The starting design is a 94-residue minibinder against a carboxymuconolactone decarboxylase-like domain-containing protein from Actinomycetes.

Target sequence: MSRLTTPASEDITAEAESALGTVGRQFGFVPNMFAMLASNPAVLDVVMSLQGSLGRVLDAKTRHTIALAVSEANGCDYCLAVHSYVSAELGGMSSDDIDLARSGSSIDPKRAAVARFAQRVVETRGKVGDSDLAAVRGAGYADSQILAIVTVAVQTLLTNYINNVNQTVIDIPAAGTAA

Starting binder: GKSLEEIAEELADELSEALDRAEKAEPKSEEDLHLQFFDARRIAGKVMKVMEKIPDSPAARRIRRRLRKLKRRVRKLLKKYPSQRLHFLYFLDN

Structure prediction before any mutation:
Amino acid sequence: MSRLTTPASEDITAEAESALGTVGRQFGFVPNMFAMLASNPAVLDVVMSLQGSLGRVLDAKTRHTIALAVSEANGCDYCLAVHSYVSAELGGMSSDDIDLARSGSSIDPKRAAVARFAQRVVETRGKVGDSDLAAVRGAGYADSQILAIVTVAVQTLLTNYINNVNQTVIDIPAAGTAA
Amino acid sequence: GKSLEEIAEELADELSEALDRAEKAEPKSEEDLHLQFFDARRIAGKVMKVMEKIPDSPAARRIRRRLRKLKRRVRKLLKKYPSQRLHFLYFLDN
């Protein structure tokens, strides 16, 4: 059961309604987190602006891998449901690759280094060791891309914390659990 | 393969079927409500994305008329389950 109010549709501002329209176009529907964020248009704007600004800093599968790895490390079940859905439906990631990403790895060695590094960033609160930096550099990431990895990891943490505080109700069925 | 119009018609069929299920749903909790409406939300979004790509034509106008009827069904459902309204904004605001 969620702990923060999700506003009724008649109680949101025109600004929030417009923003949710953009979310709906992007996802095909409005996920629960965004419906809840509509009670604070400034916060909704921050979350959407980060997604927009970070949408091209790394390829999509790398961004999805970071989101899965960080959400697992931070224990956000809502975020894992959403990122697993998006990774499969929009990102073309196999269930095996999604499972590996959650564990801090990947079917691709370069993305595996990113997944591990992103989890290290979360676990250490940014105080990663020299060997952590060496590993991600050794996988072929330039320092400007390492900044992008950190920023995407923290973007994921933002929504992890919001959803964990709210105990956001999961509105996407678990992938691969049909029978 | 299939034209965009054919894809839109198939998605409209699927949406109608998902709405049939949602209209008959007896949700036991907030989570159950969201999960029972998931197909309707997802398919509604997909058909609108396809319709954005279809140029005006008699076929496109027929499909839009069909979608207006489906939007009315959604609005009727939303009177019973108003917490779902925000989740359908893309479909409804077109």

All structures and binding effects described here are computed, not measured.

The binder meets the target with two helices. Helix 2 lies along the target loop from V169 to P173 and reaches target F29, Y85 and R25. Helix 4 rests against target L20, G24 and R25, and hydrogen-bonds to target V30 and N32. Each variant is built on the best design so far, called the reference, and compared with it.

## Variant 1: E31D

Binder E31, in helix 2, rests against target V169. The binder bearing E31D is predicted to engage the target far less tightly than the reference does. No reliable bound arrangement emerges. Aspartate keeps the charge, so its shorter reach or lower helix propensity may be responsible.

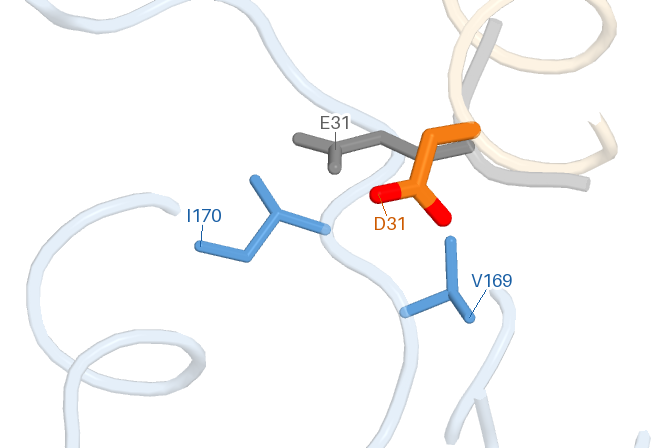
E31D beside target V169 and I170, with the old side chain gray, the new one orange and target residues blue. Throughout, dashed lines are the polar contacts of just the one model drawn; the description keeps to bonds found in a majority of the models.

## Variant 2: Y90D

Binder Y90, in helix 4, lies over target G24 and R25. When Y90D is introduced, the modelled complex is much weaker. The binder's position becomes uncertain. A small, charged group probably cannot replace a ring covering the flat surface at a glycine.

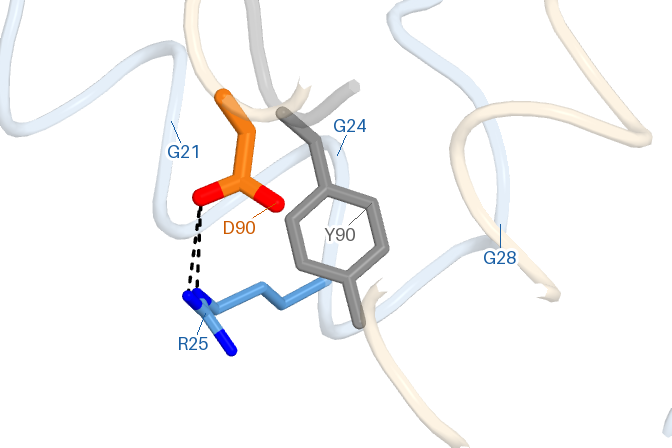
Y90D with target G21, G24, R25 and G28.

## Variant 3: G45Q

Binder G45, in helix 2, shares a backbone hydrogen bond with target G28. Predicted affinity with G45Q is severely compromised. No convincing complex forms, perhaps because backbones this close leave little room for a side chain.

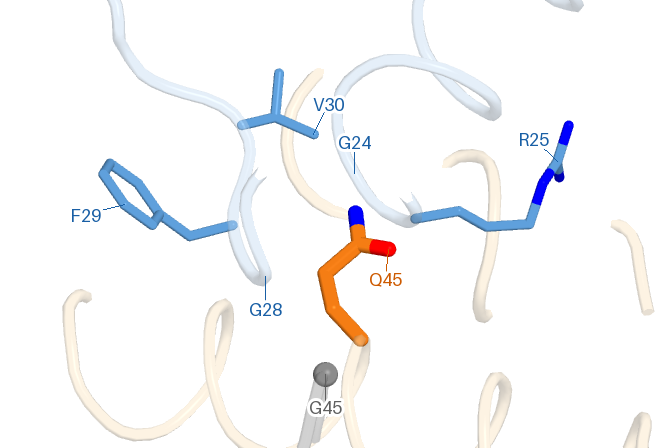
G45Q with target G28, F29 and their neighbours.

## Variant 4: E52P

Binder E52, in helix 2, forms a salt bridge with target R25. Put simply, E52P is predicted to make the binder stick far less tightly. Its contacts cannot be assigned reliably. Proline lacks the amide hydrogen that helices use for bonding, so distortion of helix 2 is a likely cause.

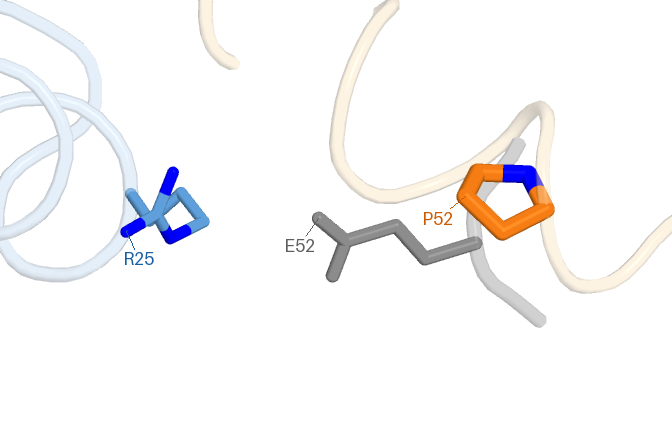
E52P beside target R25.

## Variant 5: H87N

Binder H87, in helix 4, hydrogen-bonds to the backbone of target V30 through both main chain and side chain, and also bonds to and leans on target N32. H87N is expected to raise affinity, and becomes part of the reference. Asparagine preserves the hydrogen bonds, although neither it nor binder H34 now packs against target N32. The compact amide may satisfy the same partners with less crowding.

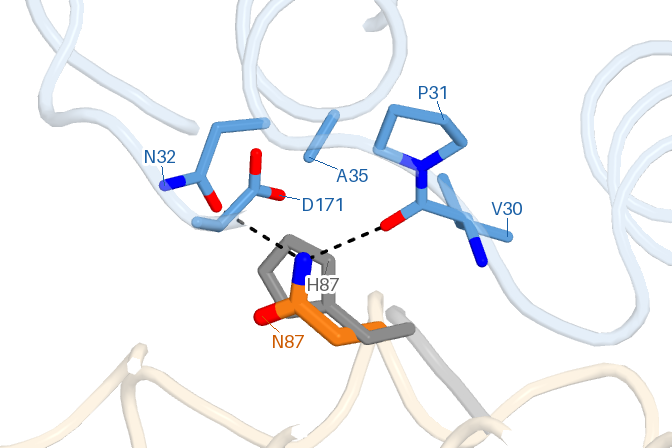
H87N with target V30, P31, N32, A35 and D171.

## Variant 6: R42K

Binder R42, in helix 2, lies against target Y85. Following R42K, the binder is predicted to bind more tightly, so the reference now carries R42K+H87N. Lysine only grazes target F29, Y85 and E89. It retains the positive charge with less bulk, but the contacts do not explain the gain.

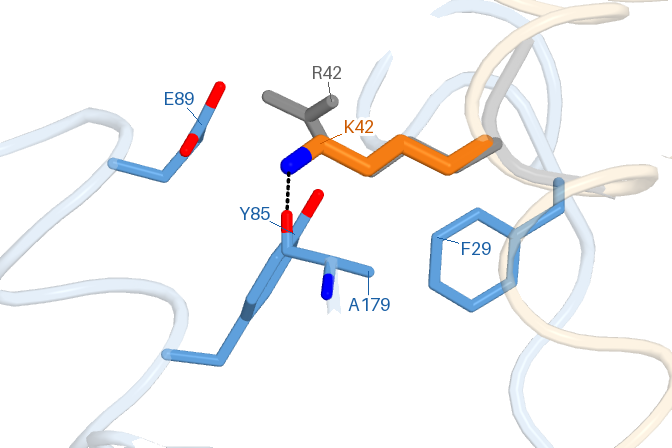
R42K with target F29, Y85 and E89.

## Variant 7: N87K

Binder N87 hydrogen-bonds to target V30 and N32. The binder bearing N87K is predicted to engage the target far less tightly than the reference does. Lysine keeps the side-chain hydrogen bonds, touches target V30 and P31, and adds a salt bridge to target D171. However, the bond between the binder's main chain and that of target V30 disappears, which may outweigh these additions.

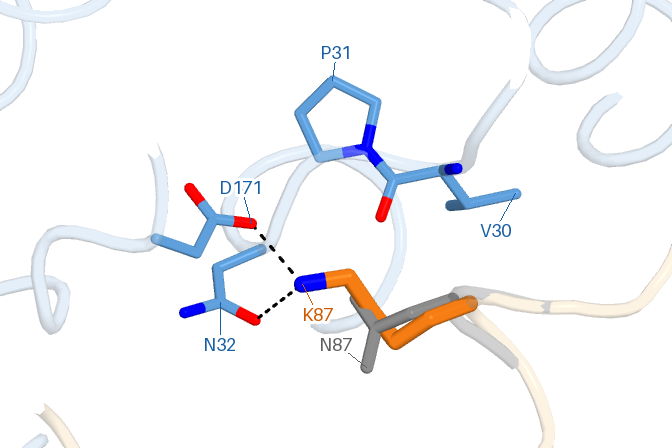
N87K with target V30, P31, N32 and D171.

## Variant 8: E31Y

Binder E31 contacts target V169. When E31Y is introduced, the computed complex is weaker. Tyrosine reaches both V169 and I170 of the target, but binder L35 loses contact with target D171 and I172. The larger ring may shift how this loop lies along helix 2.

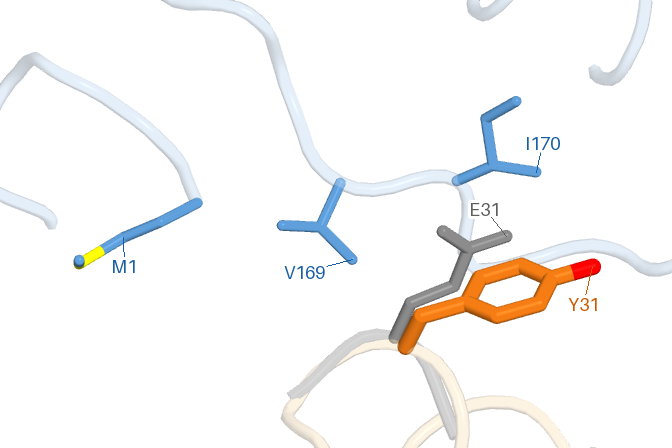
E31Y with target M1, V169 and I170.

## Variant 9: Y90N

In the reference, binder Y90 covers target G24, R25 and G28. Predicted affinity with Y90N is greatly compromised. Asparagine touches target G24 and bonds to the G28 backbone, but no longer reaches R25, and binder K49 loses its bond to target Q26. As with aspartate, a small polar group seems a poor substitute for the broad ring.

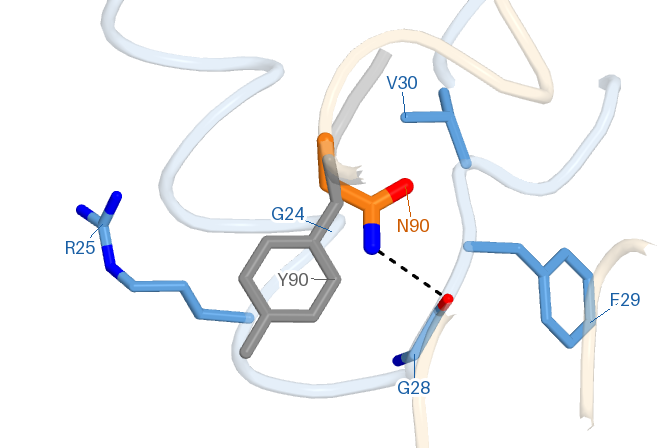
Y90N with target G24, R25 and G28.

## Variant 10: H34D

Binder H34, in helix 2, hydrogen-bonds to target N32 and touches target V169 and D171. In short, H34D is expected to make the binder stick much less tightly. No dependable binding position is found. The new carboxylate plausibly repels target D171.

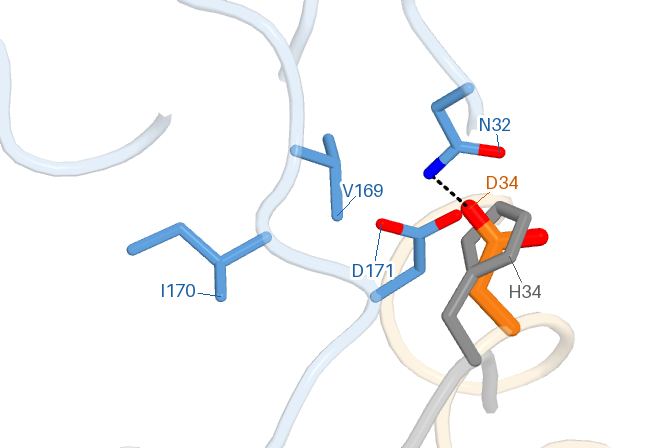
H34D with target N32, V169, I170 and D171.

## Variant 11: L35V+G45Q+E52Q

In helix 2, binder L35 meets target D171, I172 and P173, while binder G45 and E52 now only brush target G28 and R25, respectively. L35V+G45Q+E52Q is expected to lower affinity sharply. The binder cannot be placed with confidence. G45Q is a suspect, given its effect alone, but the other changes may contribute.

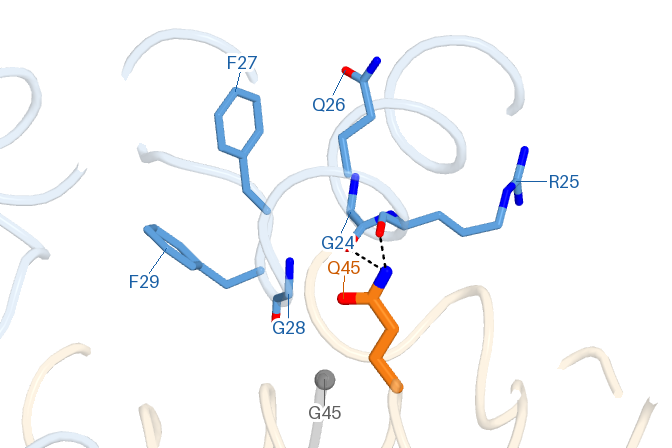
G45Q with the target stretch from G24 to F29.

## Variant 12: E52Q

Binder E52 makes only glancing contact with target R25. Following E52Q, the binder is predicted to bind about as tightly as the reference, which is retained. Glutamine finds no lasting partner. The charge thus appears dispensable, supporting the idea that proline's cost here comes from the backbone.

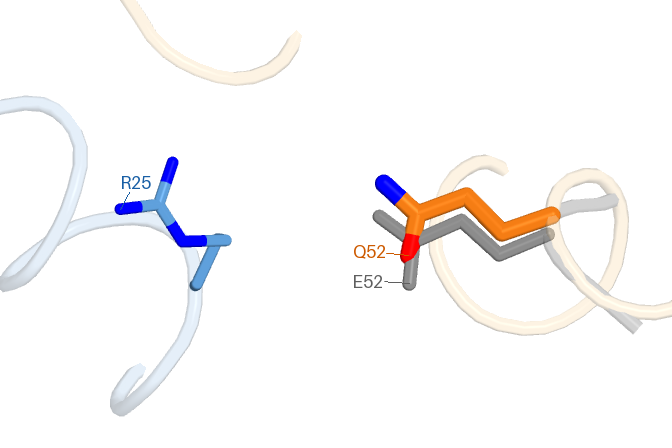
E52Q beside target R25.

## Variant 13: F38M+K46R+Y90F

In helix 2, binder F38 sits among target F29, Y85, I172 and P173, and binder K46 skims target E89. Binder Y90 covers target G24, R25 and G28. The binder bearing F38M+K46R+Y90F is predicted to engage the target far less tightly than the reference does.

Binder F90 keeps the ring's contacts, and R46 bonds to the backbone of target A179. Binder M38 touches target D171 to P173 but leaves F29 and Y85, while binder L35 loses its hold on the loop. Lost aromatic packing at position 38 is a plausible cause, though no change is tested alone.

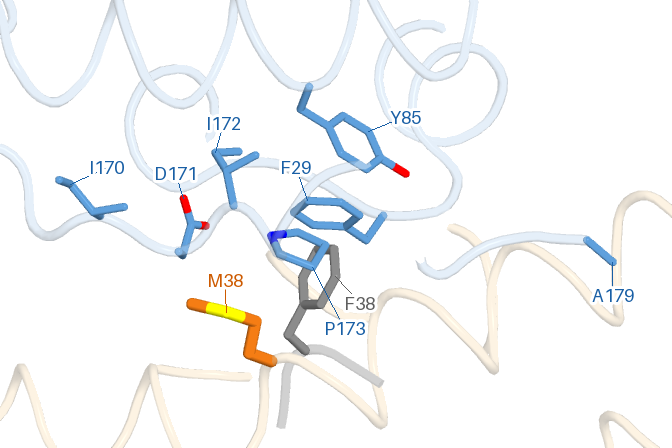
F38M with target F29, Y85, D171, I172 and P173.

## Variant 14: R41Y+K42H+L89K

Binder R41, in helix 2, rests on target F29 and bonds to the target D171 backbone. Binder K42 grazes target F29, Y85 and E89, and binder L89, in helix 4, touches target L20. When R41Y+K42H+L89K is introduced, the modelled complex is much weaker.

In the binder, Y41 preserves arginine's contacts, H42 packs and hydrogen-bonds with target Y85, and K89 trades target L20 for a salt bridge with target E17. Binder E30 and L35 also lose loop contacts. The new polar bonds may not repay the lost packing, but the changes' effects cannot be separated.

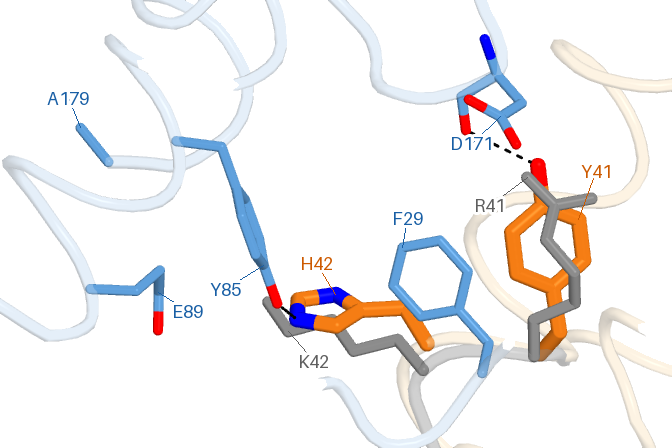
R41Y and K42H with target F29, Y85, E89 and D171.

## Variant 15: R41Y+Q84M+N87K

Binder R41 contacts target F29 and D171, binder Q84 in helix 4 has no persistent target partner, and binder N87 bonds to target V30 and N32. Predicted affinity with R41Y+Q84M+N87K is improved, and all three changes enter the reference.

Binder Y41 keeps arginine's contacts, and M84 remains unengaged. Binder K87 again gains a salt bridge to target D171 and loses its main-chain bond to target V30. This time, however, binder L86 packs against that valine and forms a main-chain bond with it. This replacement may explain why lysine is accommodated here, although no single change can take the credit.

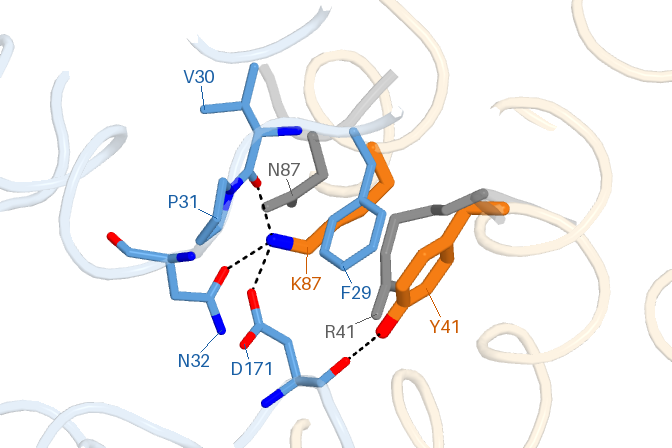
N87K and R41Y with target F29, V30, P31, N32 and D171.

## Variant 16: L35W+K49H+Y90Q

Binder L35 touches target P173, binder K49 in helix 2 bonds to the target Q26 backbone, and binder Y90 covers target G24, R25 and G28. L35W+K49H+Y90Q is predicted to make the binder stick far less tightly. No trustworthy bound structure results. Losing the ring at position 90 fits the earlier setbacks there, though tryptophan's bulk or histidine's shorter reach may also matter.

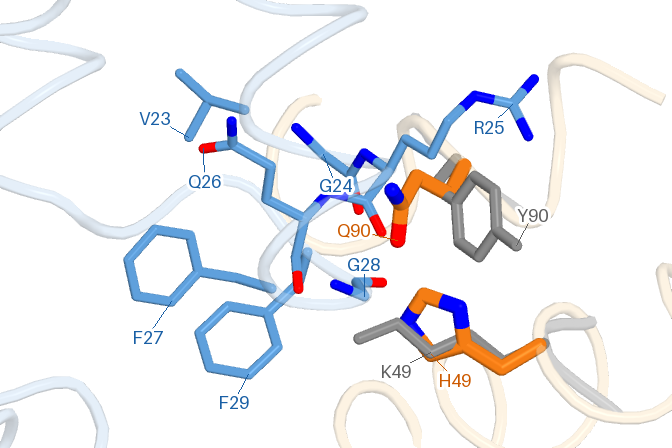
Y90Q and K49H, laid onto the earlier design's pose, with target V23 to F29.

## What the target wants

The best design is variant 15, which carries R41Y+K42 in helix 2 and M84+K87 in helix 4. Relative to the start it is R41Y+R42K+Q84M+H87K, and it is predicted to bind far better, with a confidently modelled interface.

Final binder: GKSLEEIAEELADELSEALDRAEKAEPKSEEDLHLQFFDAYKIAGKVMKVMEKIPDSPAARRIRRRLRKLKRRVRKLLKKYPSMRLKFLYFLDN

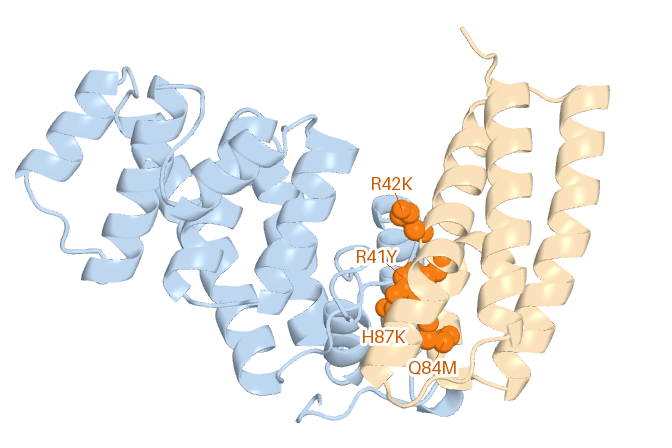
The final complex, with the target pale blue, the binder pale orange and side chains that differ from the start as orange spheres.

On binder helix 2, the predictions favor glutamate at 31, histidine at 34 beside target N32 and D171, and glycine at 45. Binder L35, F38 and Y41 supply hydrophobic packing around target F29, Y85 and P173, although they are tested only in combinations. Lysine is preferred to arginine at 42, while 52 accepts glutamate or glutamine.

On binder helix 4, the predictions favor an aromatic ring at 90 over target G24, R25 and G28, and a main-chain bond to target V30 from 86 or 87. Position 87 suits a hydrogen-bonding side chain: asparagine, or lysine when accompanied by R41Y+Q84M.

They disfavor aspartate or tyrosine at 31, aspartate at 34, added bulk at 45, proline at 52 and small polar residues at 90. A new salt bridge does not by itself ensure tighter predicted binding, particularly when packing or a backbone hydrogen bond is lost in exchange.